Designing an antibody Fv against TsaE

Our target is the tRNA threonylcarbamoyladenosine biosynthesis protein TsaE, from Candidatus Gottesmanbacteria.

Target sequence: MKYITSNVAETEQIAKSIGERLKGGEVLCLYGDLGSGKTTFTQALGRHIGIKKRILSPTFIIVRHYDIDNKIIRNFYHLDLYRLSSIEESQDLDINQFLGKPGNITVIEWPEKIEKIIQKKRINIYFKYINENTREITVDG

Starting Fv, with each chain numbered sequentially: VH: EVKLLESGPGLVQPSQTLSLTCTVSGFKLTSYIYSWVRQPPGKGLEWIAAILGKGDTFYNSALKSRLSINRDTSKSQVFLKMNSLQTEDTAIYFCTRFGFMGTRIYWGPGTMVTVSS VL: DIQMTQSPPSLSASLGDKVTITCQASQDINNDWAWYQQKPGKAPRQLIRYNASRELGTPSRFSGSGSGRDFSFSISNVASEDIASYYCLQYVSGLTFGAGTKLEIK

Here is the predicted structure of the unmutated complex.
């Protein structure tokens, strides 16, 4: 499914639409350059599934966990791997403790940094900068 | 096993520049986070600076104007430079290494720096 | 910058007591906190971080909880080896330690 967006609200609507389909256990892999809309999407998705707290971009601690007050989706994990320099560093992320588990939603920005570790069953979302007001979002999965 | 060993001048005069070295063994500097934390005598811990495997640097905002963190990956050394020293900069300076989830933190034994005339 | 207000600055406890140390962040730090122990003359050691996971070798009588701005650390059955200073830490933006709590045994 391919979308062309002209503002932040349209990106947020796509996140809401995807959020409505989530059942728990999903892994969302967000591909795209800086400024392509990945963080906007992640924040809107988090709000839709019940995160009350502001979702922060991680600084140099690159994994954040948010509790969700929901019987089905109880945990949200946000990984921003931009600053990861080698796959060796992923050993300390303890990804196997939460990735793909029932009750968890995991959103990974820059998933190519750990491509070999990520499960095949996932939702790949491609963000492409077109111009100042326009983004292209492709959802595969 | 990762080991961290700090070395420094011991005694330094006010207004001079502090240069500290952390020698790392058992691991590559191009991965994880290396950081400096100090502890004035009888006081708490204060984070100073960090350098990531990619080379990105981060500084305590209160100290940033006086700080530089660098590394030499071929020698497995991380460096801290602090300009314009004052007596309140007297502290034990620790080198640390930690992962991106704040886990598996390794600390050196620390090196005492005294800033005194 | 994020301030971490730790309380109390010191504690005196008897063996077997339960003690609790609190920390408050100046802004919401979600779940990005840890607790450290520093014994006299030694480097600090991480005991517990978010989700009450214990570091290897951390006794089960140590516990941590909290989210958002308010966090606590407790020691049940205080033992003589628990004589140390204890620090909270946030790692949302940079690193900020609390001022520390010195635990002594009566």
């Amino acid at each position: 499914m391919k979308y062309i967006t002209s503002n932040v609200a349209e990106t947020e609507q796509i996140a809401k639409s995807i959020g409505e389909r989530l059942k728990g256990g999903e892994v969302l892999c967000l591909y795209g350059d800086l400024g392509s809309g990945k963080t906007t999407f992640t924040q809107a998705l988090g709000r839709h599934i019940g995160i009350k707290k502001r979702i922060l971009s991680p600084t140099f601690i690159i994994v954040r966990h948010y509790d969700i007050d929901n019987k089905i989706i109880r945990n949200f994990y946000h990984l921003d791997l931009y600053r990861l320099s080698s796959i060796e560093e992923s050993q300390d992320l303890d990804i196997n403790q939460f990735l793909g588990k029932p009750g968890n939603i995991t959103v990974i920005e820059w998933p190519e940094k750990i491509e070999k570790i990520i499960q095949k069953k996932r939702i790949n979302i491609y963000f492409k900068y077109i111009n100042e007001n326009t983004r292209e979002i492709t959802v595969d999965g | 096993e990762v080991k961290l060993l700090e070395s420094g001048p011991g005694l330094v005069q006010p207004s001079q520049t502090l240069s500290l070295t952390c020698t790392v063994s058992g691991f590559k500097l191009t991965s994880y986070i290396y950081s400096w934390v100090r502890q004035p005598p009888g006081k708490g811990l204060e984070w100073i600076a960090a350098i990531l495997g990619k080379g990105d640097t981060f500084y305590n905002s209160a100290l940033k104007s006086r700080l530089s963190i660098n590394r030499d990956t071929s020698k497995s050394q991380v460096f801290l430079k602090m300009n314009s020293l004052q007596t309140e900069d007297t502290a034990i300076y620790f080198c640390t290494r930690f992962g991106f989830m704040g886990t598996r933190i390794y600390w050196g034994p620390g090196t005492m720096v005294t800033v005194s005339s | 910058d994020i301030q971490m207000t730790q309380s109390p600055p010191s504690l005196s406890a008897s063996l077997g007591d339960k003690v609790t140390i609190t920390c408050q962040a100046s802004q919401d730090i979600n779940n990005d906190w840890a607790w450290y122990q520093q014994k006299p003359g030694k480097a600090p050691r991480q005991l517990i971080r978010y989700n009450a996971s214990r570091e290897l070798g951390t006794p089960s009588r140590f516990s941590g909880s909290g989210s958002g701005r308010d966090f606590s650390f407790s020691i049940s059955n205080v033992a003589s080896e628990d004589i140390a200073s204890y620090y909270c830490l946030q790692y949302v933006s940079g690193l900020t330690f609390g001022a520390g709590t010195k635990l002594e045994i009566k």

Every structure and outcome here is computed, and none has been confirmed by experiment.

We begin with heavy-chain Y32I, G53Y and K54Y, which together are likely a large setback. In the starting design, our reference, heavy-chain Y32 lies against the target's E89 and D92, while K54 hydrogen-bonds to the backbone of target Y82. G53 only grazes target S85, and a ring there may not fit. The candidate cannot be placed reliably, however, so we cannot single out a cause.

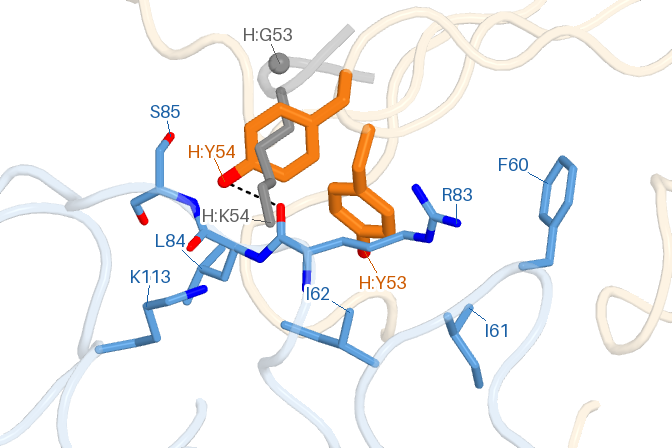
Heavy-chain K54Y and G53Y near target F60, R83, S85 and K113, with old side chains gray, new ones orange and target residues blue. These views use one predicted model apiece and draw its polar contacts as dashes; the text goes by what most predictions agree on, which may be fewer bonds.

With heavy-chain F100Y and T103I, the binder's hold on the target is predicted to loosen. Y100 keeps the backbone pairing with target I62 but trades contact with L84 for F60. I103 reaches target L93 and D94, where threonine only brushed D92. Perhaps a hydroxyl suits the partly hydrophobic surroundings of position 100 poorly, though neither substitution is tested alone.

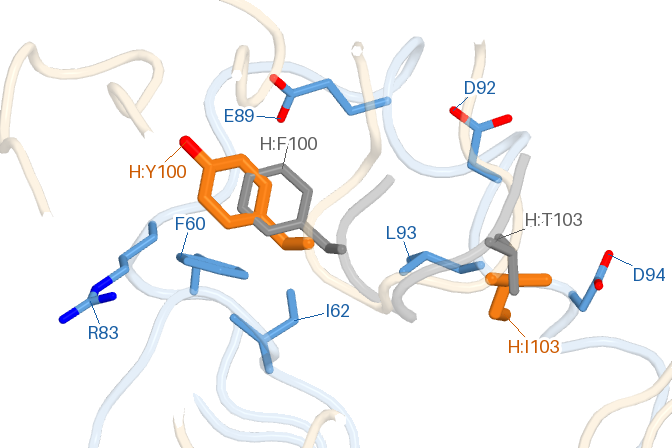
Heavy-chain F100Y and T103I beside target F60, I62, L93 and D94.

Heavy-chain G53I and R104W with light-chain N30A, placed in the reference, shift predicted binding very unfavorably. Tryptophan cannot make R104's salt bridge to target D92, alanine cannot make N30's side-chain hydrogen bond to the backbone of target H65, and position 53 again gains bulk. Any of these could matter, but there is no dependable pose to inspect.

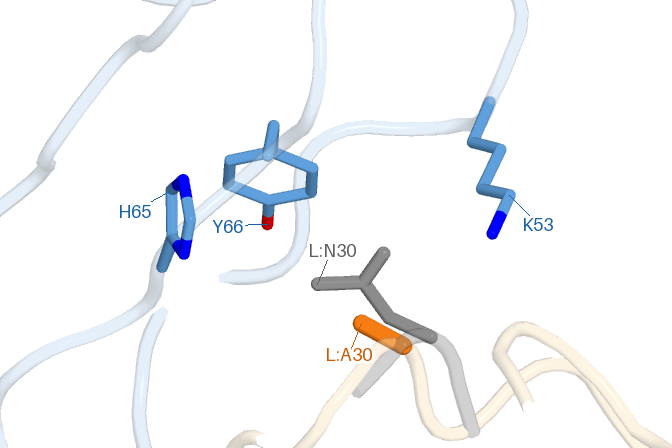
Light-chain N30A, laid onto the earlier design's pose, with target K53, H65 and Y66.

Benchmarked against the reference, the candidate with heavy-chain Y32N, Y34F and R104S ranks about equally for predicted binding. N32 keeps a backbone hydrogen bond to target E89 but gives up the ring's packing, and S104 loses the salt bridge to D92. Position 34 has no lasting contact either way. Heavy-chain M101 gains contact with target F98, which may compensate a little. We keep the reference.

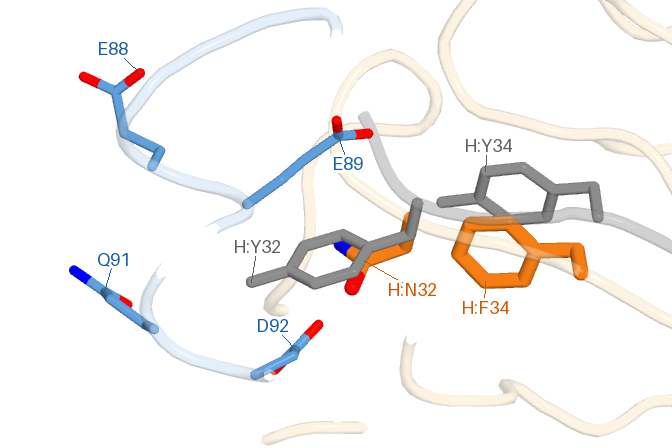
Heavy-chain Y32N and Y34F near target E88, E89 and D92.

For heavy-chain Y32Q with light-chain G94W, the expected effect on affinity is strongly detrimental, and the binding mode becomes uncertain. Light-chain G94 sits at the edge of target T59 and F60. Since the ring at heavy-chain 32 has just proved dispensable in one setting, crowding by tryptophan is a reasonable suspicion, though unproven.

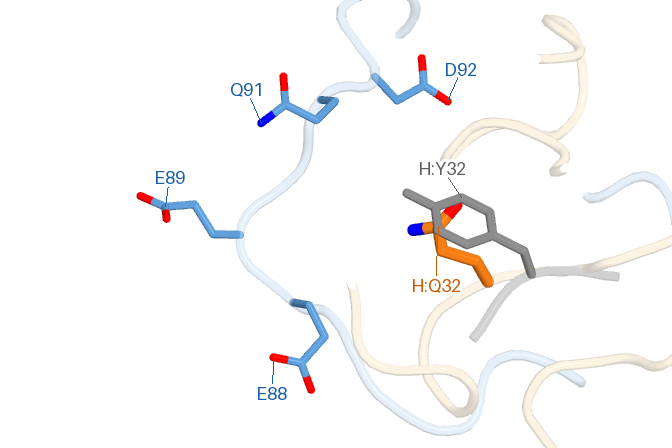
Heavy-chain Y32Q with target E88, E89, Q91 and D92.

After heavy-chain K54P and light-chain D28Y, the modelled interface is plausibly much less stable. Proline cannot reach the backbone of target Y82 as lysine does, and it constrains the loop. Tyrosine removes a negative charge close to target K53. No trustworthy complex emerges to tell these effects apart.

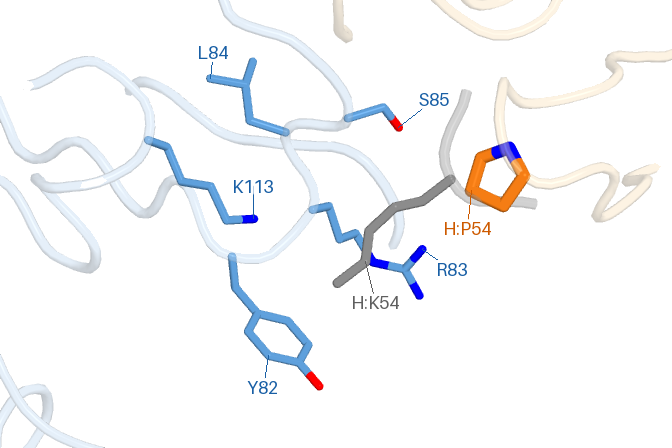
Heavy-chain K54P beside target Y82, R83, S85 and K113.

Heavy-chain T30R and F100G with light-chain R49K are likely a major setback, again without a settled pose. Glycine strips away the ring that lies against target I62, R83, L84 and E89, a plausible source of trouble. But the backbone bond from heavy-chain T30 to target S85 and the salt bridge from light-chain R49 to target D94 may be disturbed too.

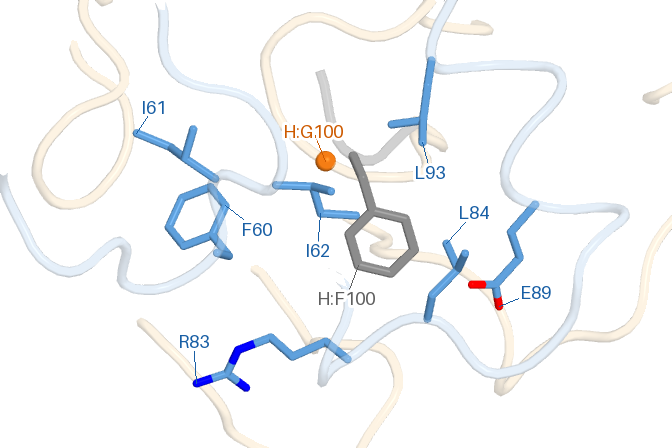
Heavy-chain F100G among target I62, R83, L84 and E89.

Provided heavy-chain L52F and light-chain N31K are present, the binder's hold is predicted to tighten. F52 keeps leucine's contacts with target F60 and R83 and adds T59, and a flat ring is well suited to lying against aromatic and arginine side chains. K31 exchanges a hydrogen bond to the backbone of target H65 for a salt bridge with D67, while light-chain Y50 loses its contacts with both. Either substitution could supply the gain. We carry both forward as the new reference.

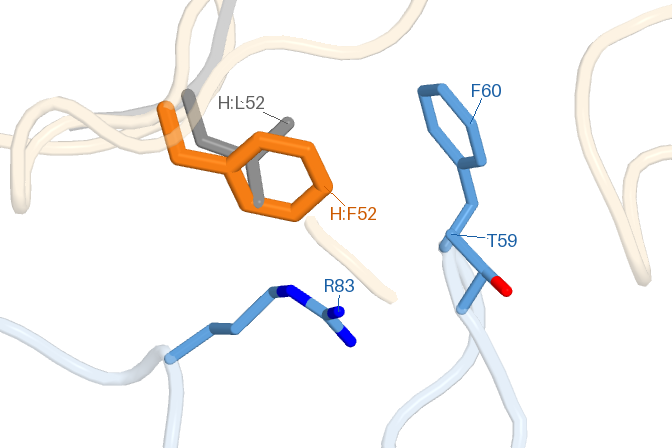
Heavy-chain L52F with target T59, F60 and R83.

In this reference, heavy-chain Y32N and K54Y with light-chain S93T shift predicted binding sharply for the worse. N32 loses packing against target E89 and D92, and light-chain 93 still only skims target T59. Y54 rests on target R83 and S85 but lacks the hydrogen bond to Y82. Because Y32N was tolerated earlier in other company, suspicion leans toward position 54.

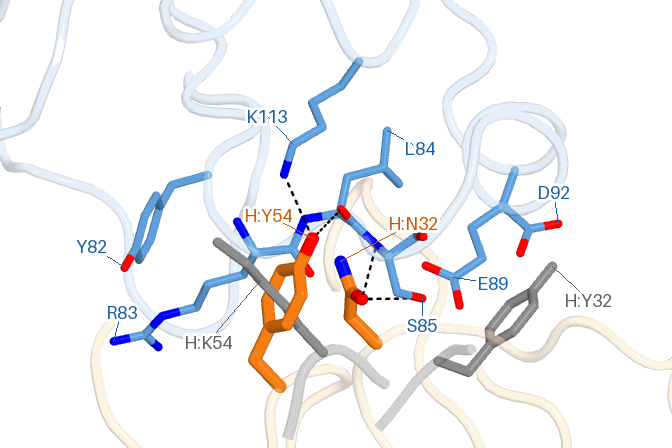
Heavy-chain K54Y and Y32N with target Y82, R83, S85, E89 and D92.

Against the reference, heavy-chain Y32P, F52W and T103V together rank far lower for predicted binding. Proline may distort the backbone that bonds to target E89, tryptophan may be too large beside F60 and R83, and valine lacks the hydroxyl with which T103 now bonds to D92. With the pose unresolved, these remain guesses.

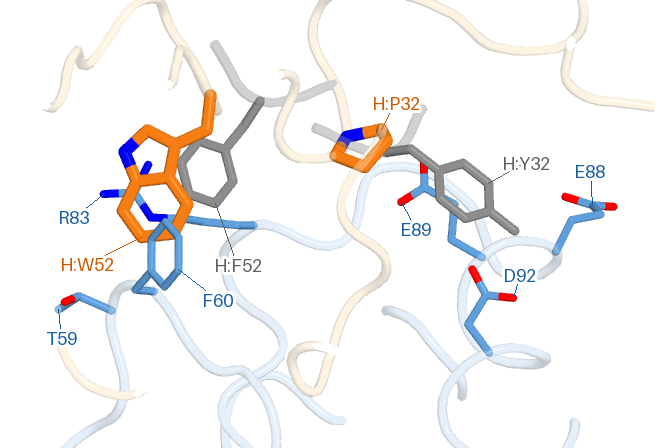
Heavy-chain F52W and Y32P near target F60, R83, E89 and D92.

From light-chain V92D and G94K, we expect essentially no effect on affinity. D92 of the light chain forms a salt bridge with target R64 in place of valine's backbone pairing with T59. K94 leans on target F60, while heavy-chain I33 loses that contact and heavy-chain F58 regains it. The exchanges appear to cancel, and neither substitution is kept.

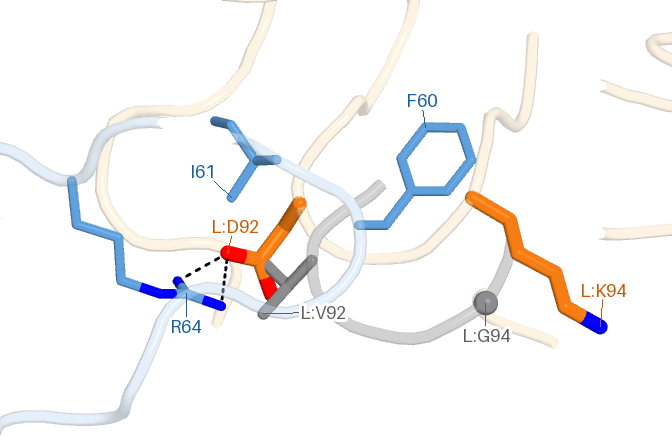
Light-chain V92D and G94K beside target F60, I61 and R64.

With heavy-chain F98L and light-chain N30D, the interface is plausibly less stable in the model. L98 still touches target F60, with a smaller surface. D30 makes a salt bridge to target K53 in place of hydrogen bonds to K53 and the H65 backbone. The pose moves, and heavy-chain residues 30 to 32 lose contacts with target S85 and E89. A new charge pair, then, does not guarantee a gain.

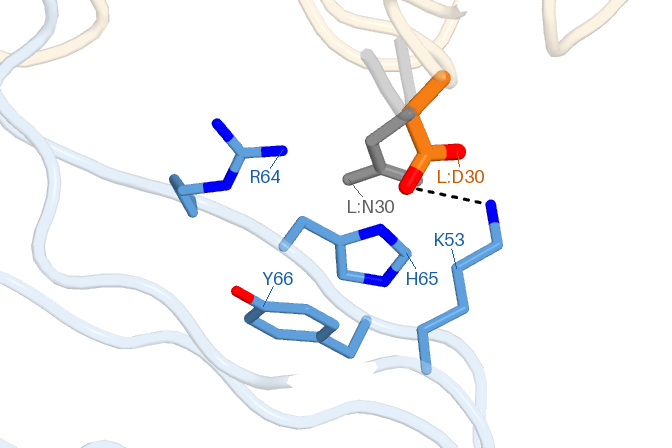
Light-chain N30D with target K53, H65 and Y66.

Heavy-chain Y32S with R104S is likely a setback. S32 scarcely reaches target L84 and E89, and S104 gives up the salt bridge to D92. Recall that R104S passed alongside N32, which kept its backbone bond to E89. Losing that bond, along with the one from heavy-chain K54 to target Y82, may explain the difference, although the background differs too.

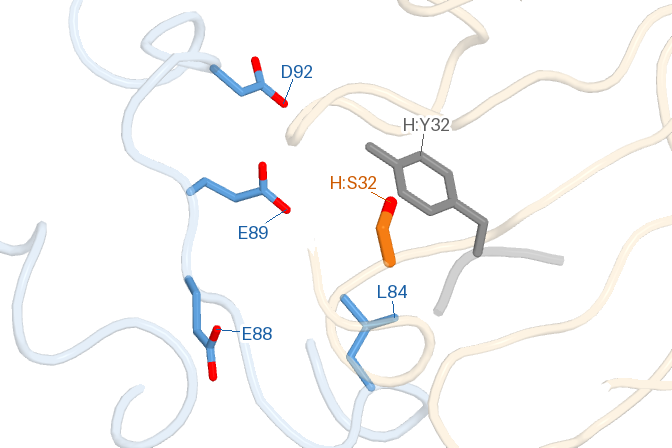
Heavy-chain Y32S near target L84, E88, E89 and D92.

Given heavy-chain F27Y and I33L with light-chain V92L, the predicted hold loosens. Position 27 loses its faint touch on target E88, and L33 still meets target F60. Light-chain L92 bonds through its backbone to target R64 instead of T59. These look like modest changes, but heavy-chain S31 and Y32 lose their contacts with target E89, which may account for the decline.

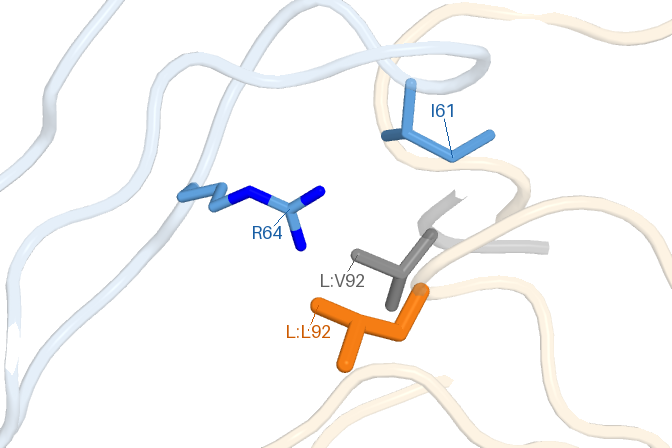
Light-chain V92L beside target I61 and R64.

Heavy-chain F27Y and K54R with light-chain N30Y, placed in the reference, shift predicted binding very favorably. R54 keeps the hydrogen bond to the backbone of target Y82, adds a bond to its side chain, packs against it and pairs backbones with R83. Arginine's broad, donor-rich tip seems to suit this spot despite the like charge of target K113. Light-chain Y30 trades hydrogen bonds for packing on target K53, L56 and Y66. Heavy-chain Y27 only grazes target E88.

The pose also shifts. Contacts from heavy-chain S31 and Y32 to target E89 are lost again, but now that loop engages E88 and Q91. R54 and light-chain Y30 look the likeliest contributors, though neither is isolated. All three substitutions are carried forward.

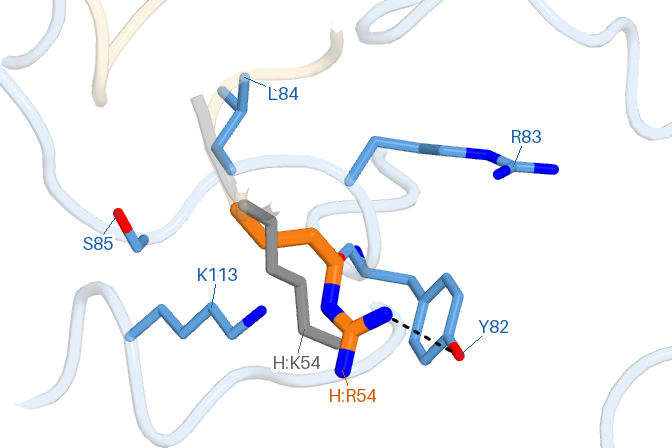
Heavy-chain K54R with target Y82, R83, S85 and K113.

This candidate is the best overall, with a confidently modelled interface and far better predicted binding than the start. It carries heavy-chain F27Y, L52F and K54R and light-chain N30Y and N31K.

Final sequence: VH: EVKLLESGPGLVQPSQTLSLTCTVSGYKLTSYIYSWVRQPPGKGLEWIAAIFGRGDTFYNSALKSRLSINRDTSKSQVFLKMNSLQTEDTAIYFCTRFGFMGTRIYWGPGTMVTVSS VL: DIQMTQSPPSLSASLGDKVTITCQASQDIYKDWAWYQQKPGKAPRQLIRYNASRELGTPSRFSGSGSGRDFSFSISNVASEDIASYYCLQYVSGLTFGAGTKLEIK

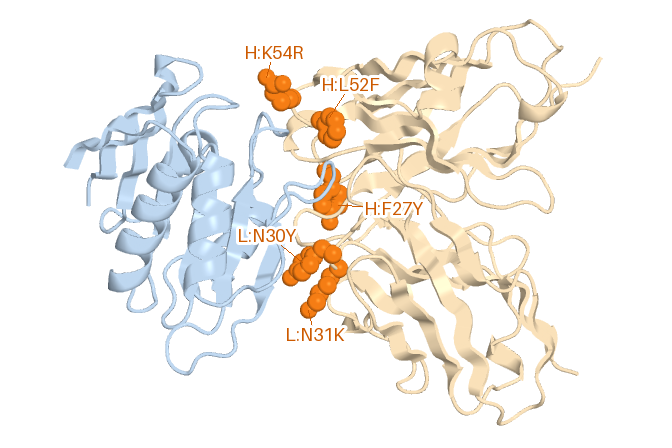
The whole final complex, with the target pale blue, the binder pale orange and side chains that differ from the start as orange spheres.

So what does this target want? The predictions favor a hydrophobic, largely aromatic cradle for target F60, built from heavy-chain I33, W47, A50, F52, F58 and F98 and light-chain L95. They favor phenylalanine at heavy-chain 100, reaching target I62, V63, L81, L84 and I95, with M101 alongside. Around this core, they favor arginine at heavy-chain 54 for target Y82, and acids at heavy-chain 56 and light-chain 32 for target R83 and R64. Tyrosine suits light-chain 30, against target K53, L56 and Y66, and heavy-chain 32, against target E88 and Q91.

The predictions argue against bulk at heavy-chain 53, tyrosine or proline at heavy-chain 54, and replacing heavy-chain F100, though each was seen only in combination. Salt bridges at the rim seem more negotiable: those from heavy-chain R104 and light-chain R49 and K31 are absent from the final model. What the predictions favor most is close packing around target F60 and I62, supported by hydrogen bonds along target Y82 to S86.